Student: The target is the DUF5680 domain-containing protein from Ktedonobacteria, possibly just one domain of it: MYKDTPKFRLQMYRQYSKDYGELSSEGDYQLNDQVRFYDGHAKGTITWKYMMRNRGLVYVLEDYSGVHFQVMAHEIVGMA

The starting binder is a nanobody, numbered sequentially along its chain: QVQLQESGGGLVMTGGSLRLSCAVSGRISGSATLAWFRQAPGKEREFVSGMLVFGGRTYSADSVKDRFTISRDKTKNTVYLQMNSLKPEDTAVYYCAADPVFTAGGSRDPDDYDYWGQGTQVTVSS

A model of the two together, with the target as the first chain:
Amino acid sequence: MYKDTPKFRLQMYRQYSKDYGELSSEGDYQLNDQVRFYDGHAKGTITWKYMMRNRGLVYVLEDYSGVHFQVMAHEIVGMA
Amino acid sequence: QVQLQESGGGLVMTGGSLRLSCAVSGRISGSATLAWFRQAPGKEREFVSGMLVFGGRTYSADSVKDRFTISRDKTKNTVYLQMNSLKPEDTAVYYCAADPVFTAGGSRDPDDYDYWGQGTQVTVSS
């Protein structure tokens, strides 16, 4: 995110809310945390988190190349 | 975001083989699971076989694990289901589906899959 302004952050918040749903207050990890999943073989930066109906808490991650991942909260193994 | 289109269904004799194809349009997320489900008339949609895009691990329903194999050709953006030793009880509409959310074990629950193809009919005769 090379254009980090209040307006840009609001636009991104609105886009994530539209794509995934309301930002959740649940879970042990926060936006911008770097975390590992898949037994530590993968990592990413948390860009969103939301409660998925009938599934529970999901984190949205972005890796170093900008690829987005949706990962069930219980798959996060720790901070990277 | 992702569009799925099945093909390769048809009529086949008991004991025969058939290969289903699923053309994937659009960008497949690295967190996704690609899977086959099937639905016989009057029954609920049931899981058949799945593959995690990340790492390529596959998993299958016990009833088909020795007879059906899921595979993927990244260059053609296509998922396959190879079905061997077919039985009349395998008769169903087969669906290709995608779950965009990563779980290491893969989901067998159709409600977790957001993207679905239109289905292809497989009929196994005696």

How does it sit?

Tutor: Every structure and outcome here comes from a predictive model, with no binding measured. CDR3 makes most of the contacts. The binder's Val101 lies against target Met52, Arg55, Val58, Gln70, Val71 and Met72. Binder Phe102 touches target Phe37, Tyr38, Val71 and Glu75, and pairs backbone to backbone with Gln70 and Met72. Binder Asp99 and Asp112 form salt bridges with target Arg55.

In CDR2, Phe54 rests on target Tyr38 and Ala42. In CDR1, Ser29 and Ser31 hydrogen-bond to the target's backbone. Each design is compared with the template, meaning the best one so far.

Student: What does D112W do, in CDR3?

Tutor: It ranks worse, and the model cannot place the binder with confidence. Asp112 lies against target Arg55, with a salt bridge and a backbone hydrogen bond. Tryptophan is uncharged and may be too bulky here.

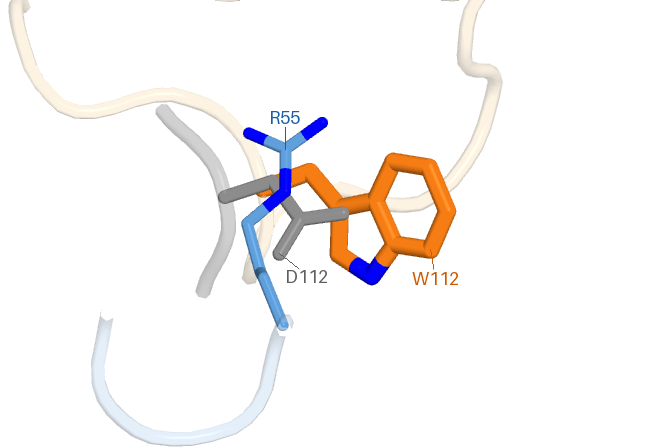
D112W beside target Arg55, with the old side chain gray, the new one orange and target residues blue. Each close-up shows one of several predicted models, with close polar atoms joined by dashes; a bond that most other predictions lack is treated as absent in the text.

Student: And D112P?

Tutor: That ranks about the same, so the template stays. Proline still rests against target Arg55 but loses both polar bonds. Those bonds appear dispensable, at least with this compact ring in place.

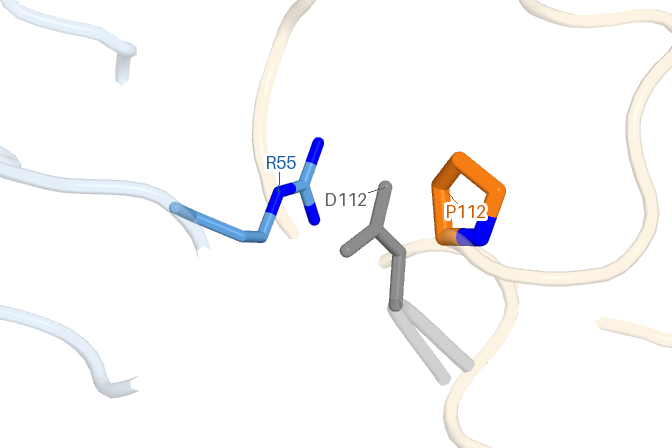
D112P next to target Arg55.

Student: What about S29G+V101A+A104S, across CDR1 and CDR3?

Tutor: The design ranks worse and has no reliable pose. Alanine offers less surface than Val101 to the patch around target Met52 and Val71. That is a plausible cause, but the three mutations cannot be separated here.

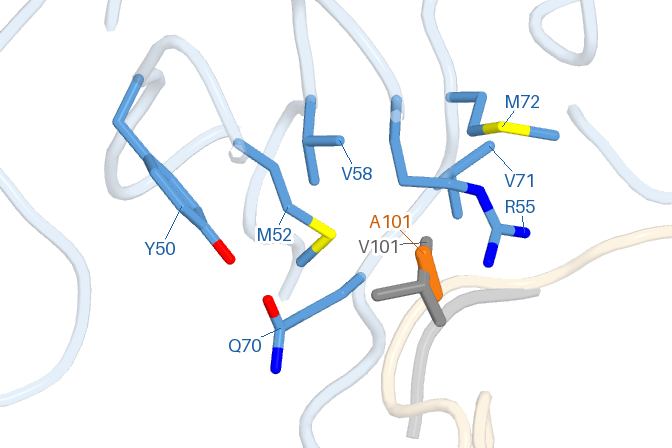
V101A among target Met52, Arg55, Val58, Gln70, Val71 and Met72.

Student: How does P100N+D112R fare?

Tutor: It also ranks worse, with its placement uncertain. Binder Pro100 only grazes target Gln70, though it may shape CDR3. Arginine at 112 would bring a positive charge toward target Arg55. Either mutation could be responsible.

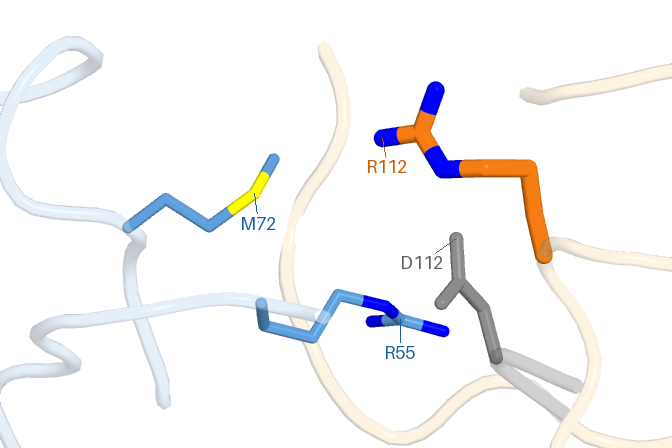
D112R with target Arg55 and Met72.

Student: What happens with F54I, in CDR2?

Tutor: This ranks better and becomes the template. Isoleucine keeps the contact with target Tyr38 and trades Ala42 for Phe37. A smaller, branched hydrophobic side chain seems to fit these aromatic rings well.

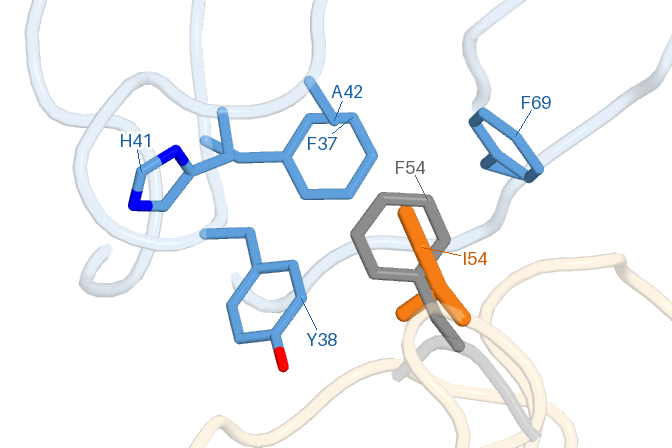
F54I near target Phe37, Tyr38 and Ala42.

Student: And A104S by itself?

Tutor: The design ranks better, so serine is carried forward. Alanine hydrogen-bonds to target Glu75, on a helix, only through its backbone. Serine keeps that bond and adds one from its hydroxyl, a natural partner for a carboxylate.

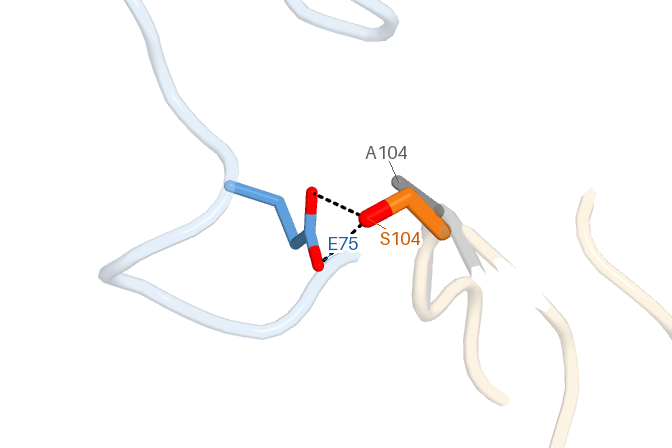
A104S beside target Glu75.

Student: What comes of I54L+S104V+D114H?

Tutor: It ranks far worse, and no dependable pose emerges. Valine lacks the hydroxyl that bonds to target Glu75, leucine reshapes the side chain facing Tyr38, and histidine replaces a CDR3 aspartate that hardly reaches target Met52. The blame could be shared.

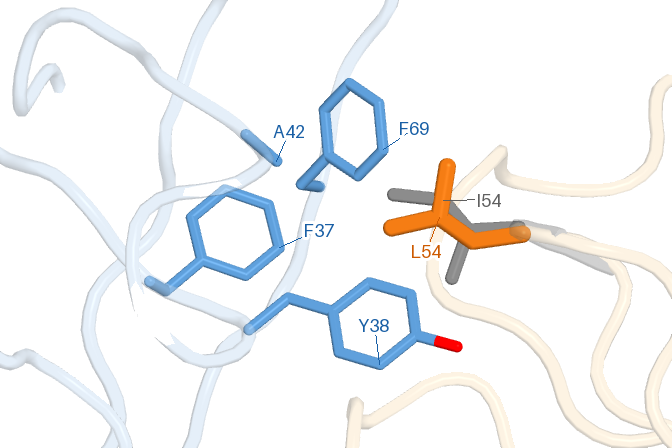
I54L with target Phe37, Tyr38, Ala42 and Phe69.

Student: How about I54G+G55S, both in CDR2?

Tutor: Again the design ranks far worse, with no trustworthy placement. Glycine at 54 removes the side chain resting on target Tyr38. Serine at 55 could also restrict the loop, where glycine only brushes that ring.

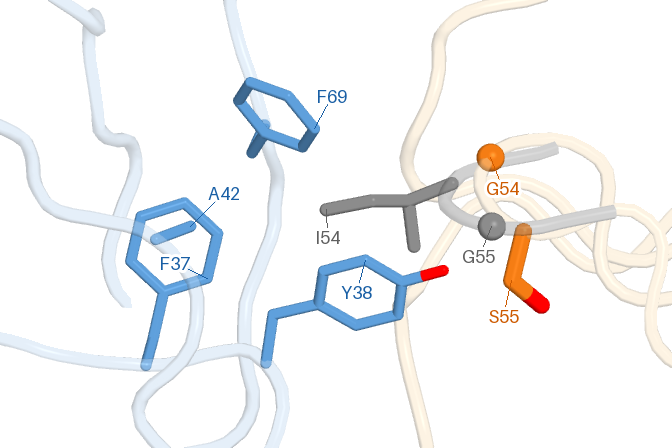
I54G+G55S near target Phe37, Tyr38, Ala42 and Phe69.

Student: Where does S29A+G30D+T103S land?

Tutor: It ranks better, and all three mutations join the template. Binder Ala29 loses serine's hydrogen bond to the backbone of target His68, Asp30 has no stable contact, and Ser103 only skims the target around Glu75. Binder Ser31 lets go of target Phe69 and Gln70, while Ser104 gains contact with Tyr38. The contacts do not explain the gain, but suggest these CDR1 bonds are expendable.

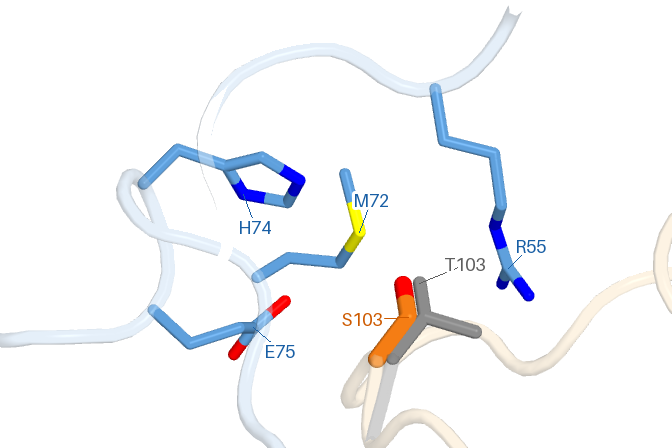
T103S with target Arg55, Met72, His74 and Glu75.

Student: What does F102L do, in the middle of CDR3?

Tutor: That ranks worse. Leucine keeps target Phe37, Val71 and the backbone bond to Gln70, but loses Tyr38, Glu75 and the bond to Met72. Binder Val101 also leaves target Val58, and new contacts with target Phe69 do not compensate. In this template, leucine seems to fill the site less well than the ring.

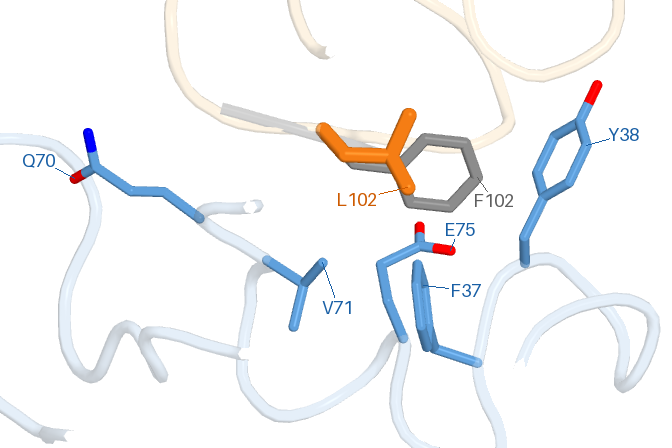
F102L among target Phe37, Tyr38, Gln70, Val71 and Glu75.

Student: And S103L+D112E?

Tutor: The pair ranks worse. Glutamate keeps all of aspartate's interactions with target Arg55, and Leu103 now presses on target Glu75. A hydrophobic group beside that carboxylate, or the longer acid, might be a cost, but the contacts do not settle it.

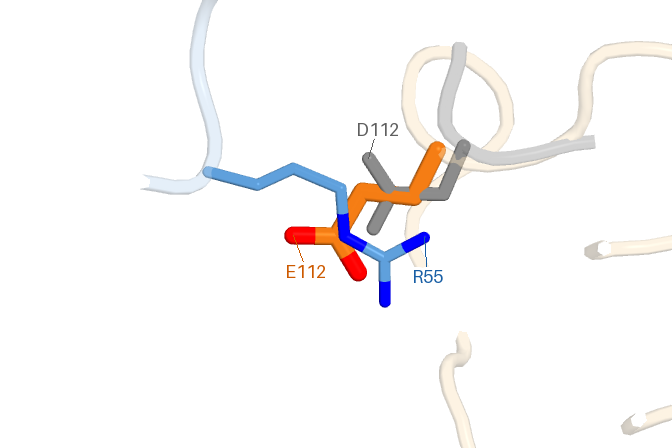
D112E beside target Arg55.

Student: What about G55N+R57N+S107T, across CDR2 and CDR3?

Tutor: This design ranks far worse. Binder Asn55 gains a hydrogen bond and close contact with target Tyr38, while Asn57, like the arginine it replaces, only grazes it. Thr107 loses serine's faint contact with target Arg55. Elsewhere, binder Ser104 leaves Tyr38 and Ile54 reaches target Phe69. These small shifts hardly account for so large a drop.

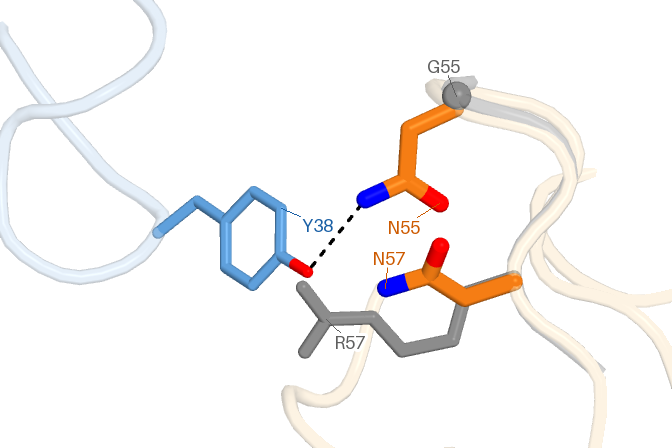
G55N+R57N at target Tyr38, with the old binder laid onto the new pose.

Student: How does S104Y compare?

Tutor: It ranks worse than the template. Tyrosine still touches target Tyr38 and keeps the backbone bond to Glu75, but the side-chain bond is gone. Binder Val101 loses target Val58 and Val71, and Phe102 loses its backbone bond to Met72. Serine's short reach probably puts a hydroxyl where tyrosine cannot.

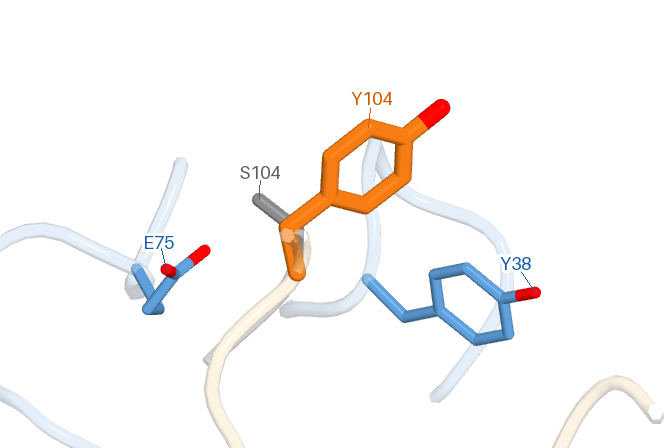
S104Y with target Tyr38 and Glu75.

Student: And S104A+G105R?

Tutor: That too ranks worse. Alanine gives up the side-chain bond to target Glu75 and the contact with Tyr38, while binder Arg105 finds no lasting partner. Val101 and Phe102 lose the same contacts as with S104Y, even as CDR1 gains some. This fits a preference for serine at 104, although the arginine may contribute.

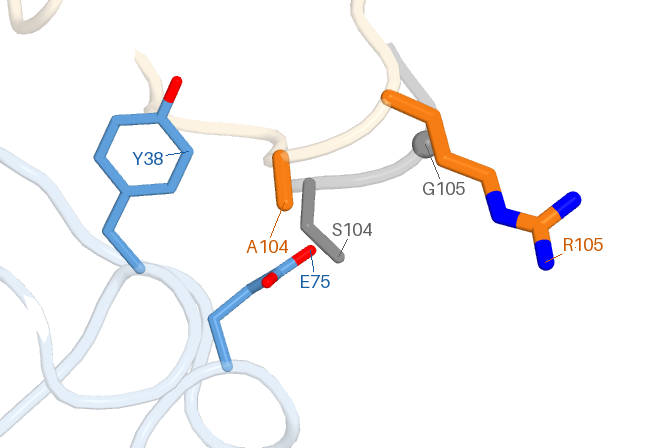
S104A+G105R near target Tyr38 and Glu75.

Student: What is the effect of D112V?

Tutor: The design ranks worse. Valine stays against target Arg55 without the salt bridge or backbone bond. Proline loses those too and holds its rank in the starting design, so charge alone is no explanation. Local backbone shape may also matter.

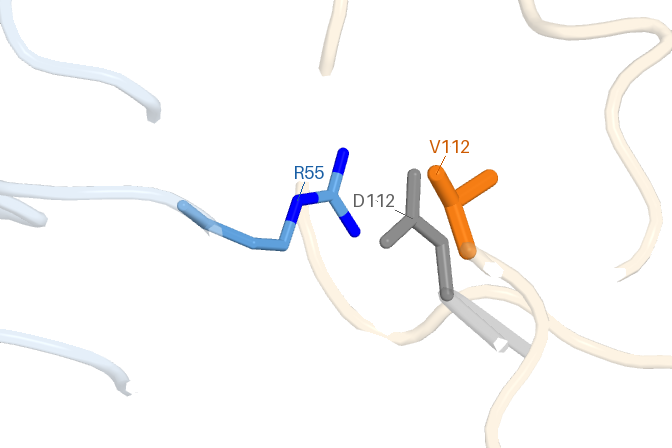
D112V next to target Arg55.

Student: What does F102E give?

Tutor: It ranks far worse, and the pose becomes unreliable. A negative charge replaces the ring lying against target Phe37 and Val71, close to the already negative Glu75. Burying a carboxylate there is likely to be costly.

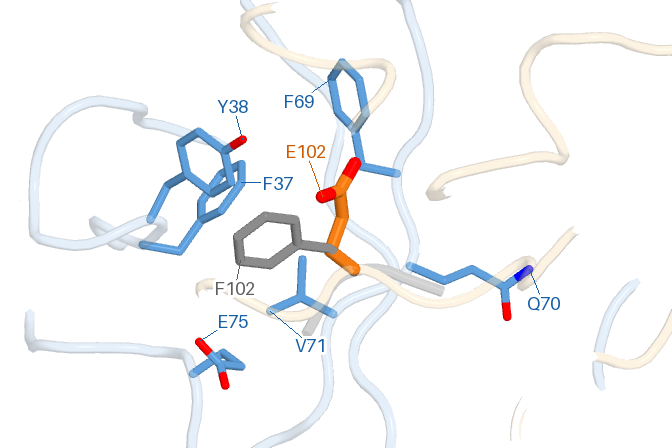
F102E with target Phe37, Tyr38, Val71 and Glu75.

Student: And P100F?

Tutor: Phenylalanine there ranks worse. Like proline, it makes only glancing contact with target Gln70, while neighboring binder Val101 loses target Val71. Proline may help by holding CDR3 in shape.

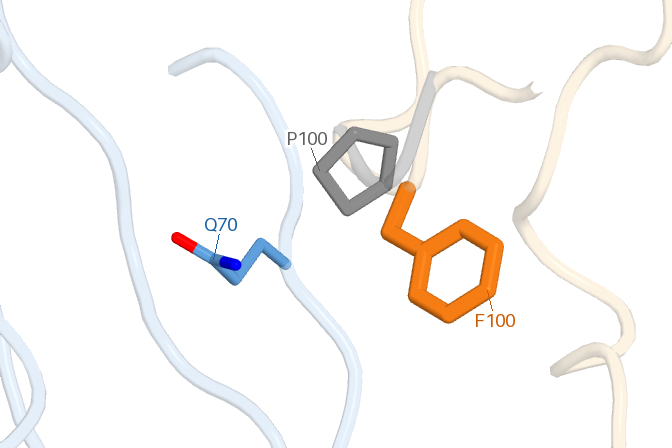
P100F beside target Gln70.

Student: How does F102S do?

Tutor: This ranks far worse. Serine keeps only the backbone bond to target Gln70, losing all the ring's packing and the bond to Met72. Binder Val101 slips from target Val58 and Val71, and Ile54 shifts from Phe37 to Phe69. The site appears to need hydrophobic bulk.

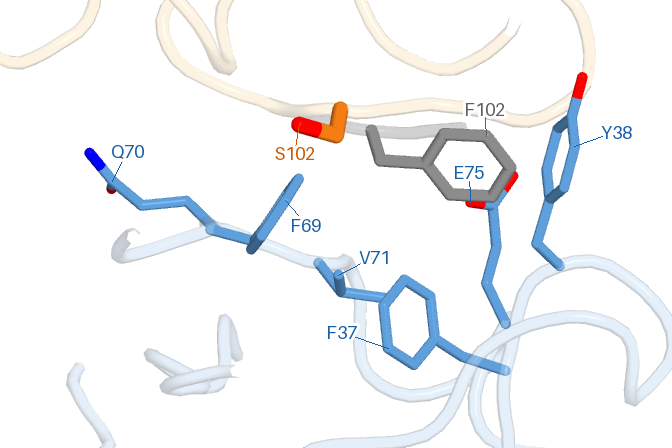
F102S among target Phe37, Tyr38, Gln70, Val71 and Glu75.

Student: What about G55D+F102L?

Tutor: Together they rank better and become the template. Binder Asp55 lies against target Tyr38 and hydrogen-bonds to it. Leu102 touches target Phe37, Val71 and, this time, Tyr38, keeping the backbone bond to Gln70 but losing Glu75 and Met72. Binder Arg27 gains a salt bridge with target Asp19, Ile54 moves from target Phe37 to Phe69, and Val101 leaves Val58 and Met72.

F102L alone ranks worse on the same template, so G55D makes the difference alongside leucine. Asn55 makes similar contacts in a design that ranks far worse, so the Tyr38 bond is no guarantee. The charge or the surrounding residues may matter.

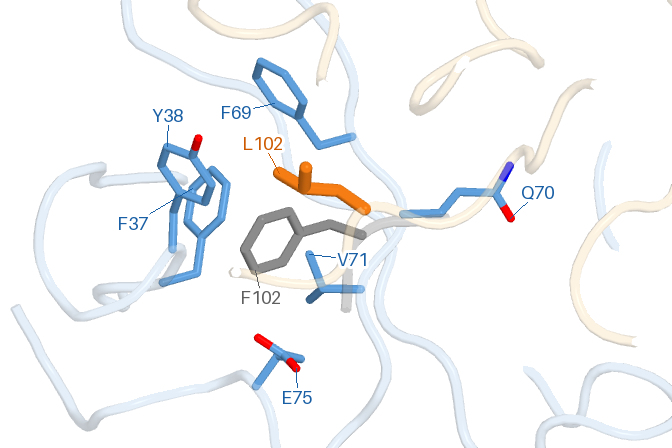
F102L with target Phe37, Tyr38, Phe69, Gln70, Val71 and Glu75.

Student: Which design is best overall?

Tutor: That one, carrying S29A+G30D+F54I+G55D+F102L+T103S+A104S. It ranks far better than the start, and its interface is confidently predicted: QVQLQESGGGLVMTGGSLRLSCAVSGRIADSATLAWFRQAPGKEREFVSGMLVIDGRTYSADSVKDRFTISRDKTKNTVYLQMNSLKPEDTAVYYCAADPVLSSGGSRDPDDYDYWGQGTQVTVSS

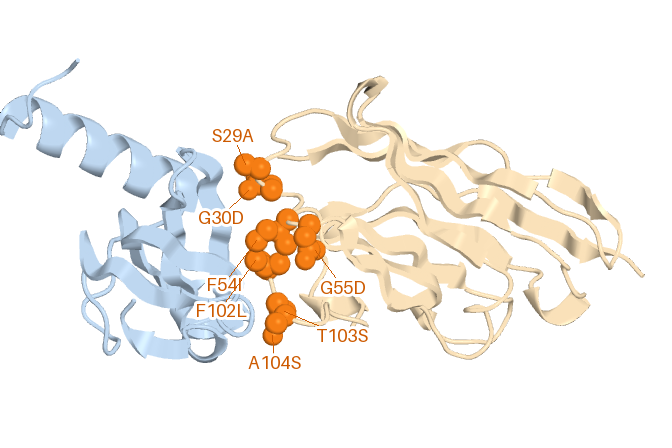
The whole final complex, with the target pale blue, the binder pale orange and side chains that differ from the start as orange spheres.

Student: So what does this target want from a binder?

Tutor: The predictions favor a hydrophobic center in CDR3. Val101 lies against target Met52, Arg55, Gln70 and Val71, while a large nonpolar residue at 102 covers Phe37, Tyr38 and Val71 and pairs with the backbone of Gln70. Phenylalanine works there, as does leucine accompanied by Asp55.

Target Tyr38 is the other hub. In the best design, binder Leu52 and Ile54 rest against it, and Asp55 and Arg57 add hydrogen bonds. Around the edge, small, polar Ser104 bonds to target Glu75 and Asp39, Asp99 and Asp112 pair with target Arg55, and Arg27 meets target Asp19.

The predictions disfavor serine or glutamate at binder position 102, tyrosine at 104, phenylalanine in place of Pro100, and tryptophan or valine at 112, where proline is tolerated. Stripping the side chain from 54 or shrinking Val101 also looks risky, though those mutations appear only in combination with others.